# Tuning a minibinder against a cupin barrel protein

The starting design is an 81-residue minibinder with three helices. Its target is a Cupin 2 conserved barrel domain-containing protein from Hyphomicrobiales. Every structure and binding outcome here is a prediction from a computer model, not a measurement.

Target sequence: MTDRHGLQLAAERGLTLDDVGSTILLDNAHVRIWEVKIAPGETLGWHIHYHPYVVIAVTGGRNEIETIFGERRATYEPPGHVVLIDGMRPIHRLTNRDKTTYLARLIELKHIRWIPETAPLPSLERPDTE

Starting design: MSKKLKKKIAKKGKKIAKKLNKKALKKLKKMGAKAEAADINKINDAINSALAQAYPDEDFDVLLEAFNIIFDYVVEELKKQ

The two are predicted to dock like this:
């Protein structure tokens, strides 16, 4: 059995990848800041991150994260919850499992751009310090 | 989704949560977790890992219901420390 990147699987399925957020709020040499806005029951489609990034869950709420490999997990975020993602994640999509609109800020940190073949993998079992 | 299906999902989710509540709590206490903002990701990860390990083939709507019940349980118990 051969190893396969999510990008190869997306290409095999003919998937078009979406942006990592809904609307760009700021974009300069150092950061790109997105608004993420997802109506109840709606999905921010398949996307991949090429930078480390911070998420600020402005409204908080309950979401589902699904990877292209079929792993699904639930999350709860209190309003204003902050997380740093410091490793390349598989292609994934985000579904709002709450009854109100999910709003977040996603801040891409441009000082590192990941190359899929050599990027660090995120730890799914390690607690975040941020 | 029908009322009958929602009720079935809730019943199964509750049953799963009862089986996993104490295991999830024990793991979180061993990790030194508290009911605080800095530990929310630890709590999310611990519950999802327990569900995935114990019920790898279960319907995700059932797992989501169980997740919500376990989350509320472990947060409430961690506050007692």
């Amino acid at each position: 059995m051969t190893d396969r990147h999510g990008l190869q699987l997306a290409a095999e399925r003919g998937l078009t990848l979406d942006d990592v957020g809904s609307t760009i709020l700021l974009d300069n040499a150092h950061v790109r800041i997105w608004e993420v806005k997802i109506a109840p029951g709606e999905t921010l489609g398949w996307h991949i991150h090429y930078h480390p990034y911070v998420v600020i869950a402005v409204t908080g709420g309950r979401n589902e994260i699904e990877t292209i490999f079929g792993e699904r997990r639930a999350t709860y975020e209190p309003p204003g919850h902050v997380v740093l993602i410091d490793g390349m994640r598989p292609i994934h999509r985000l579904t709002n499992r709450d009854k109100t609109t999910y709003l977040a800020r996603l801040i891409e940190l441009k000082h590192i751009r990941w190359i899929p073949e050599t990027a660090p993998l995120p730890s799914l079992e390690r607690p975040d310090t941020e | 989704m029908s009322k009958k299906l929602k009720k079935k999902i809730a019943k199964k989710g509750k049953k799963i949560a009862k089986k996993l509540n104490k295991k999830a709590l024990k793991k979180l206490k061993k990790m030194g977790a508290k009911a605080e903002a800095a530990d929310i990701n630890k709590i999310n990860d611990a519950i999802n890992s327990a569900l995935a390990q114990a019920y790898p083939d279960e319907d995700f709507d059932v797992l989501l219901e169980a997740f919500n019940i376990i989350f509320d349980y472990v947060v409430e118990e961690l506050k007692k420390q």

Helices 2 and 3 lie against a target surface made mostly of strands. Along helix 2, binder N44 and N48 hydrogen bond to the backbone of target Y76 and A74, respectively. Binder I40 rests on target P78 and H81, binder N41 hydrogen bonds to that same histidine, and binder D45 forms a salt bridge with target R73.

Helix 3 supplies more of the nonpolar surface. Binder F60 nestles among target E64, R72, R73, A74 and R97, while binder L64, F67 and F71 cover target R97 and the stretch from A74 to Y76. Binder D61 pairs with target R97, and binder N68 hydrogen bonds to target R62.

Each mutant is made from the current lead and compared with it, beginning with this design.

## 1. K42R and N44H

For K42R with N44H, the model expects binding to fall sharply. Binder K42 has no lasting contact with the target, whereas N44 lies against target T75 and bonds to the backbone of Y76. The mutant cannot be placed reliably, so its contacts are unknown. A histidine ring may fit poorly so near the strand, but the effects of the two mutations cannot be separated. Neither is kept.

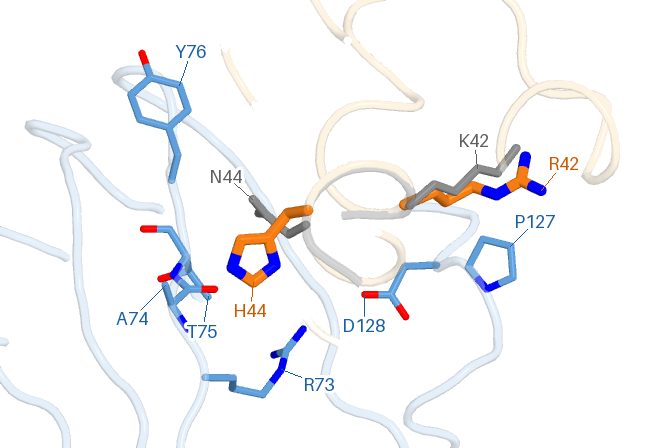
N44H and K42R laid onto the lead's pose near target R73 to Y76, with old side chains in gray, new ones in orange and target residues in blue. In every panel, a dashed line is a polar contact in that particular model; a bond that most other predictions lack is treated as absent in the text.

## 2. M31Q

When M31Q is introduced into the current lead, predicted binding is greatly weakened. Binder M31 sits in helix 1 and makes no regular contact with the target, yet the mutant has no convincing bound position. The contacts do not explain this, though a polar glutamine could disturb the binder's own packing. Methionine stays.

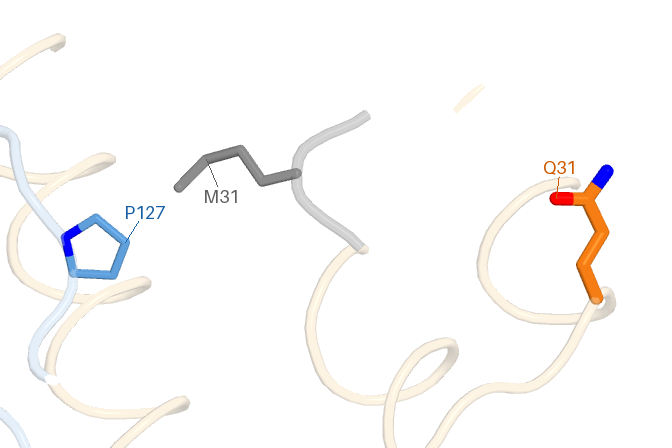
M31Q overlaid on the lead's pose, with target P127.

## 3. N44G and D45E

Per the model, N44G with D45E probably lowers affinity a great deal, and no dependable complex emerges. Glycine removes the amide that bonds to the backbone of target Y76. Glutamate keeps the charge that binder D45 offers to target R73, but holds it farther from the helix. Either change could contribute, and the pair is dropped.

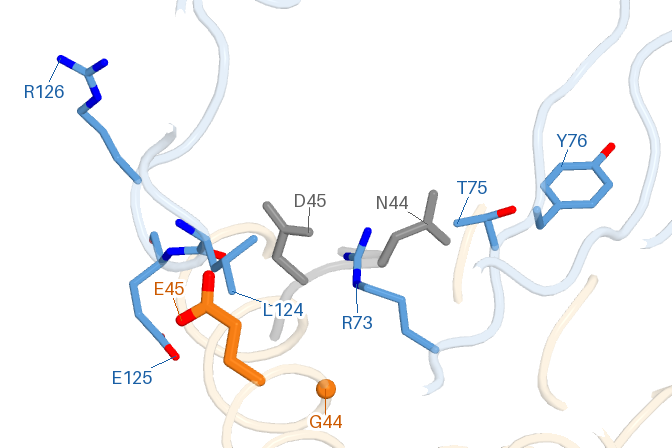
N44G and D45E on the lead's pose, with target R73, T75, Y76 and L124 to R126.

## 4. V75L

The binder bearing V75L is predicted to engage the target more tightly than the current lead does. Neither valine nor leucine at this helix 3 position touches the target consistently, and the hydrogen bond from binder N68 to target R62 is lost, so the contacts leave the gain unexplained. Leucine generally suits a helix better than beta-branched valine, which may help. V75L joins the lead.

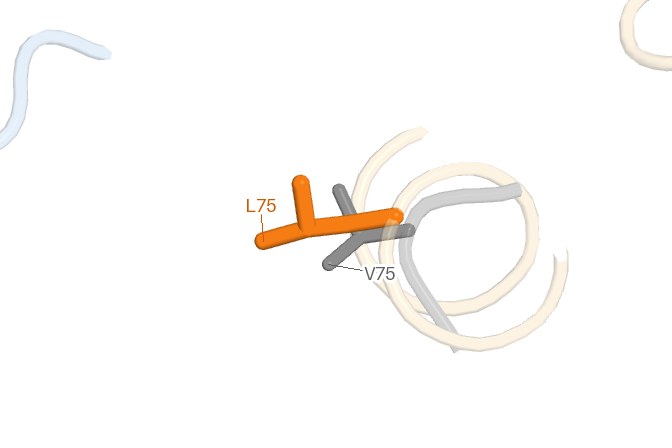
V75L, with no target residue near enough to be drawn.

## 5. N44G

For N44G alone, the model expects a steep drop in binding. Without a side chain, binder position 44 cannot make the asparagine's bond to the backbone of target Y76, and the model no longer docks the binder with confidence. Glycine may also loosen helix 2. In this lead, at least, N44G does its damage without D45E, and it is rejected.

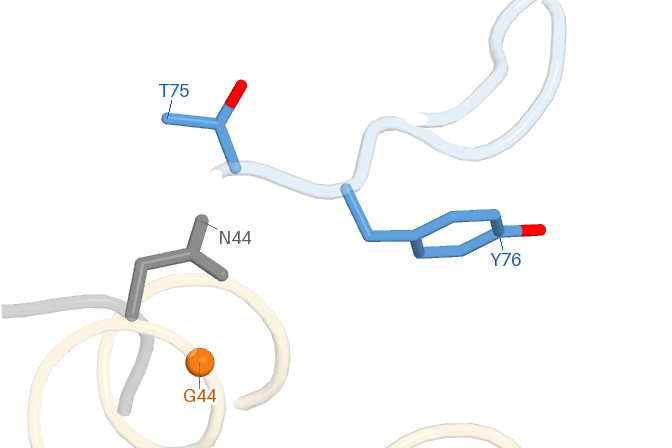
N44G beside target T75 and Y76.

## 6. N44V

Introducing N44V into the current lead severely weakens modelled binding and leaves the bound arrangement uncertain. Valine is close to asparagine in size, but its side chain cannot hydrogen bond to the backbone of target Y76. Together with the glycine result, this suggests that filling the space is not enough and that the amide matters. The lead keeps N44.

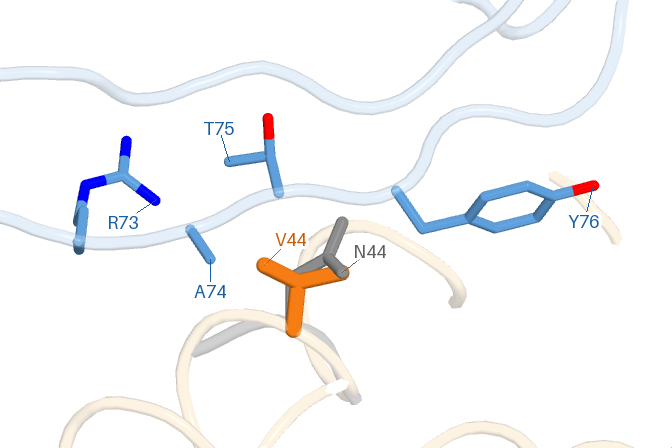
N44V laid onto the lead's pose, next to target R73 to Y76.

## 7. N44K and F71E

According to the model, N44K with F71E probably costs much of the affinity. Lysine replaces the short amide that meets the backbone of target Y76, and glutamate replaces the binder ring that leans on the same residue. No trustworthy pose results. Burying charges around this tyrosine is plausibly expensive, although each mutation's share is unknown. Both are discarded.

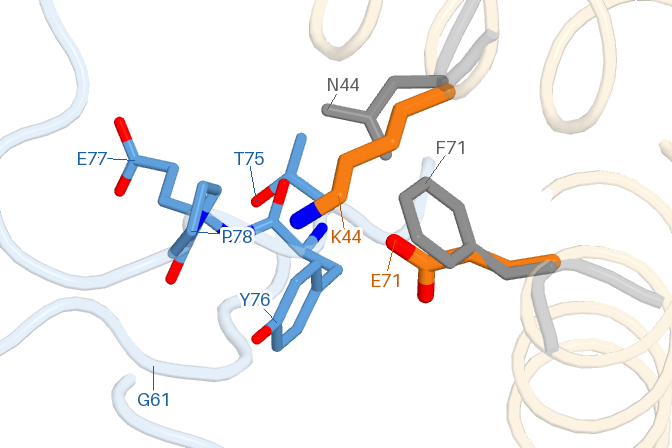
N44K and F71E on the lead's pose, with target G61 and T75 to P78.

## 8. N41D

The binder bearing N41D is expected to hold the target far less tightly than the current lead does. Binder N41 hydrogen bonds to target H81, while the mutant gives no clear complex to inspect. Aspartate has nearly the same shape as asparagine, so the likely problem is its negative charge or its lack of a hydrogen bond donor. N41 remains.

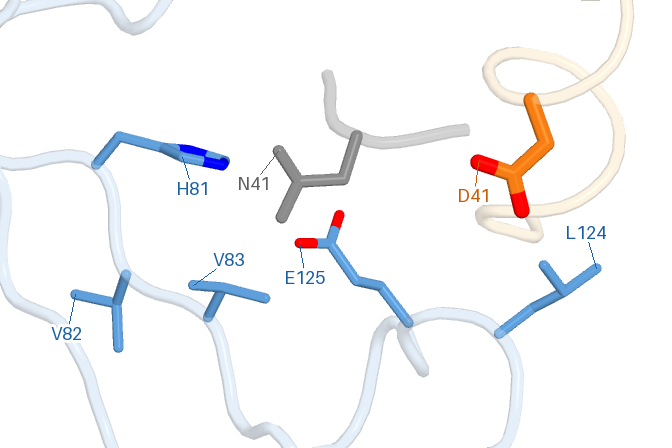
N41D overlaid on the lead's pose, near target H81, V82 and V83.

## 9. I9V and L64F

For I9V with L64F, the model expects binding to hold about level. Binder position 9, in helix 1, has no persistent target contact with either side chain. At binder position 64, leucine touches target R97, and phenylalanine reaches A74 as well. The wider contact brings no net gain, so the mutations may both be neutral or may offset each other. The lead is unchanged.

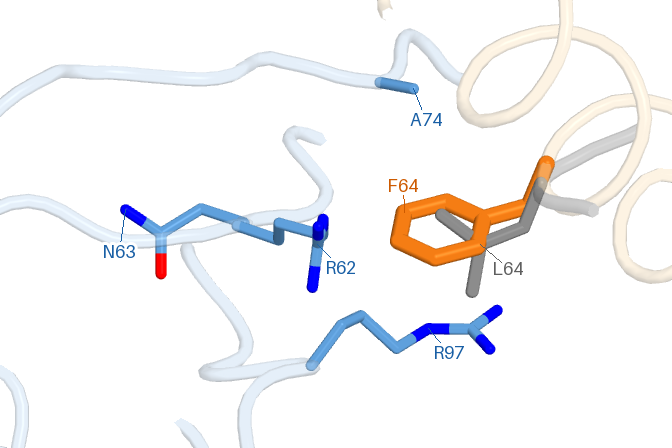
L64F among target R62, N63, A74 and R97.

## 10. L64F

When L64F alone is introduced into the current lead, predicted binding improves. The ring keeps leucine's contact with target R97 and adds R62 and A74. A flat aromatic face is a good partner for arginine side chains and an alanine methyl, which probably accounts for the gain. By inference, I9V masks this benefit in the previous mutant. L64F is carried forward alongside V75L.

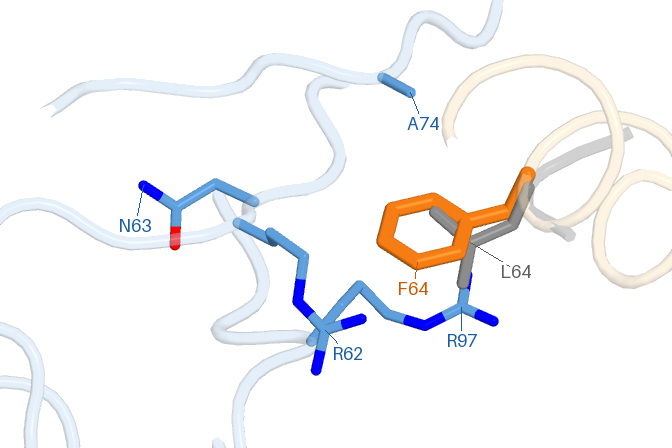
L64F as a single mutation, with target R62, N63, A74 and R97.

## 11. F64Y and F67Y

Per the model, F64Y with F67Y probably lowers affinity. Binder Y64 stays on target A74 and R97 and bonds to the backbone of N63, but leaves R62. Binder Y67 still covers target A74 and T75 and adds a bond to the backbone of Y76.

New hydrogen bonds are no guarantee of a gain. A hydroxyl must shed water to enter an interface, and here the bonds may not repay that cost and the lost packing. Both phenylalanines stay.

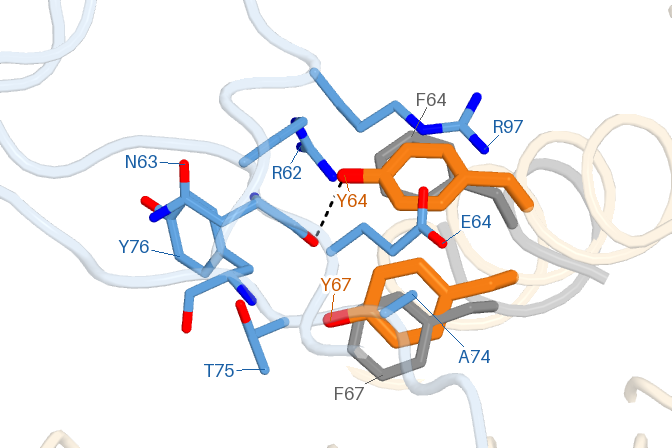
F64Y and F67Y with target R62 to E64, A74 to Y76 and R97.

## 12. F60A

With F60A, the binder is computed to engage the target much less tightly than the current lead does. Binder F60 spans target E64, R72, R73 and A74, a patch that a methyl group cannot cover, and without the ring the model finds no reliable placement. This suggests that F60 anchors its end of helix 3, partly through the carbon stems of charged target residues. It is retained.

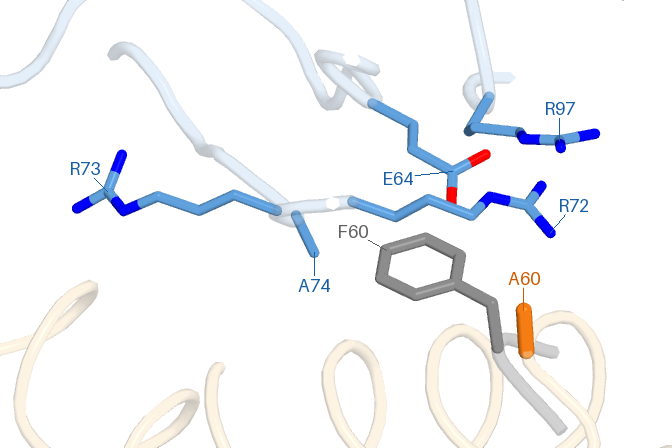
F60A with target E64, R72, R73, A74 and R97.

## 13. D45Y and F71M

For D45Y with F71M, the model expects binding to rise. In the current lead, binder D45 no longer shows its original salt bridge and only grazes target L124, and the tyrosine likewise just brushes target E125. Binder M71 takes over the contact with target Y76, and binder L75 now settles against that residue too.

Flexible methionine may let helix 3 fit more closely, but neither mutation is tested alone, so the credit belongs to the pair. Both enter the lead.

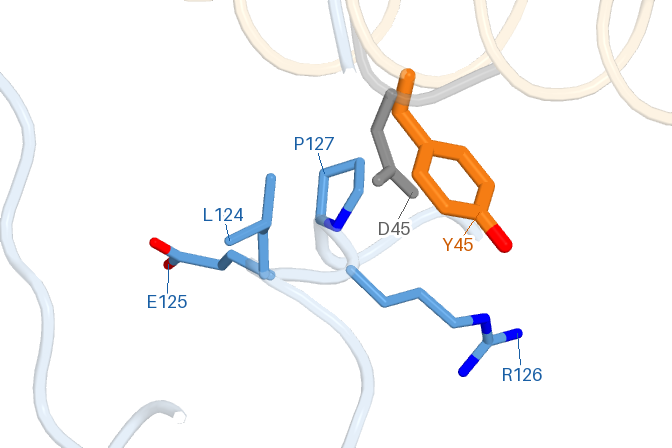
D45Y beside target L124 to P127.

## 14. N68H and M71R

When N68H and M71R go into the current lead, predicted binding is drastically weakened. In this lead, binder N68 lies against target R62 and once again hydrogen bonds to it, while binder M71 rests on target Y76. The mutant's position is unresolved. Histidine may miss the amide's bonding geometry, and arginine would bring a charge to a packing site near target R62. Neither is adopted.

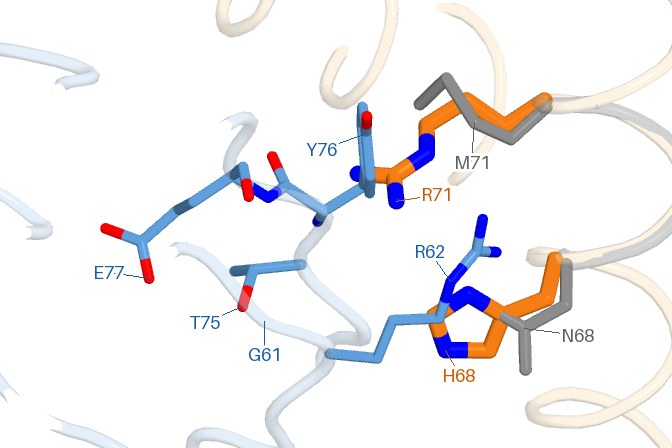
N68H and M71R on the lead's pose, with target G61, R62 and T75 to E77.

## 15. N48F

The model indicates that N48F probably reduces affinity by a wide margin, and it offers no credible pose. Binder N48 lies along target R73 and bonds to the backbone of A74. Phenylalanine cannot make that bond and may be too bulky so close to the strand. The asparagine stays.

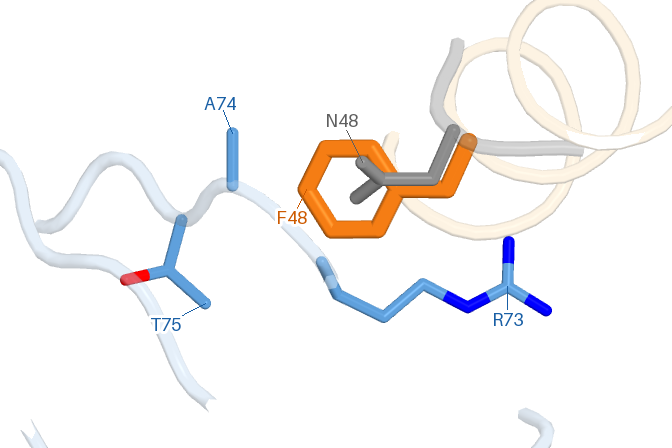
N48F laid onto the lead's pose, beside target R73, A74 and T75.

## 16. A37L

The binder bearing A37L is predicted to grip the target less tightly than the current lead does. Binder A37, in helix 2, only skims target H81, and leucine makes no stable contact at all. Elsewhere, binder N44 regains contact with target T75, but binder N41 loses its hydrogen bond to target H81. The larger side chain may nudge the helix out of position. A37L is set aside.

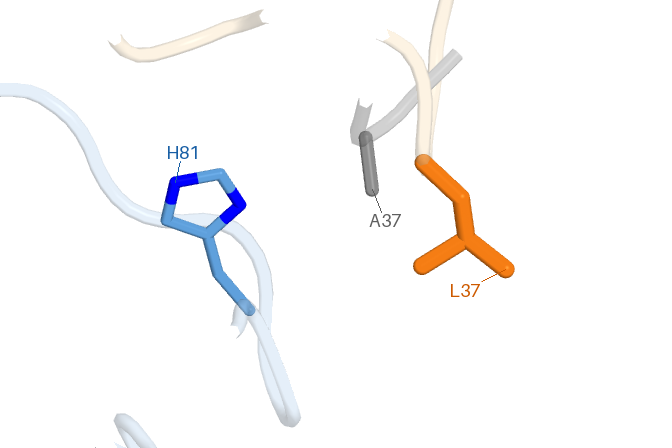
A37L near target H81.

## 17. I40V and F64H

Per the model, I40V with F64H probably lowers affinity steeply. In the lead, binder I40 touches target Y76, P78 and H81, and binder F64 touches target R62, A74 and R97. In the mutant, the binder shifts, neither new residue keeps a steady contact, and binder N48 comes away from target R73. A shorter side chain at one site and a more polar ring at the other could each undermine packing. The lead stands.

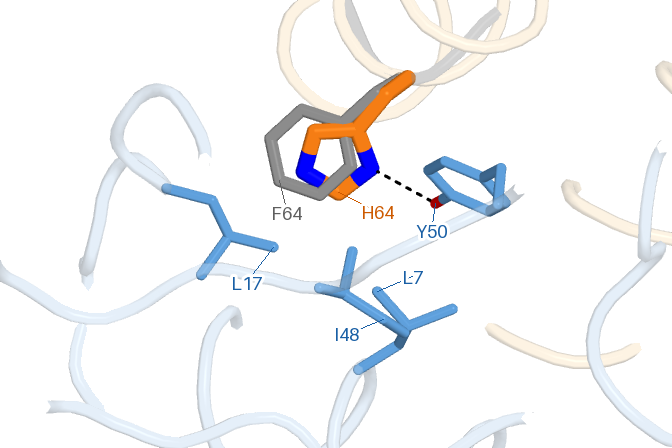
F64H with the previous binder laid onto the mutant's pose, near target L7, L17, I48 and Y50.

## The final design

The best design is mutant 13, which carries D45Y, L64F, F71M and V75L. Its predicted binding is far better than that of the start, and its interface is modelled with confidence.

Final sequence: MSKKLKKKIAKKGKKIAKKLNKKALKKLKKMGAKAEAADINKINYAINSALAQAYPDEDFDVLFEAFNIIMDYVLEELKKQ

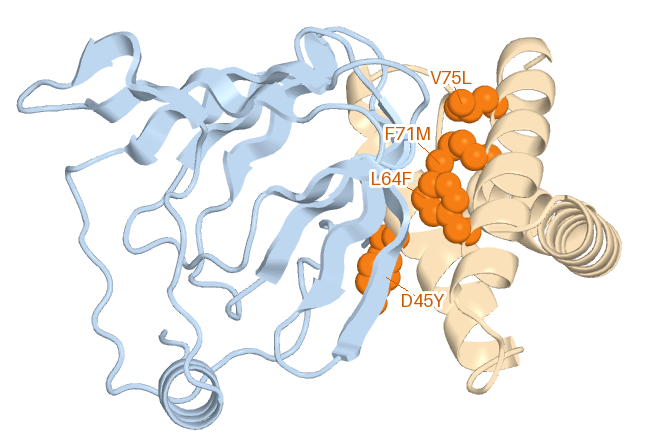
The final complex, with the target in pale blue, the binder in pale orange and side chains that differ from the start as orange spheres.

## What this target wants

On binder helix 2, the predictions favor compact, neutral amides. Binder N44 and N48 bond to the target's strand backbone, and binder N41 bonds to target H81. Next to them, binder I40 provides nonpolar packing, and alanine is preferred to leucine at position 37.

On helix 3, they favor mostly hydrophobic side chains. Binder F60, F64 and F67 surround target A74, with the first two also reaching nearby arginines, and binder M71 and L75 cover target Y76. The support for M71 is shared with Y45, which hardly meets the target. Polar partners complete the final interface: binder D61 forms a salt bridge with target R97, while binder N68 and D72 meet target R62 through a hydrogen bond and a salt bridge.

The predictions argue against replacing the interface asparagines of helix 2, shrinking binder F60, or treating an off-interface residue such as M31 as free to change. Charges at binder position 71 and more polar rings at 64 and 67 also look best avoided, although that evidence comes only from paired mutations.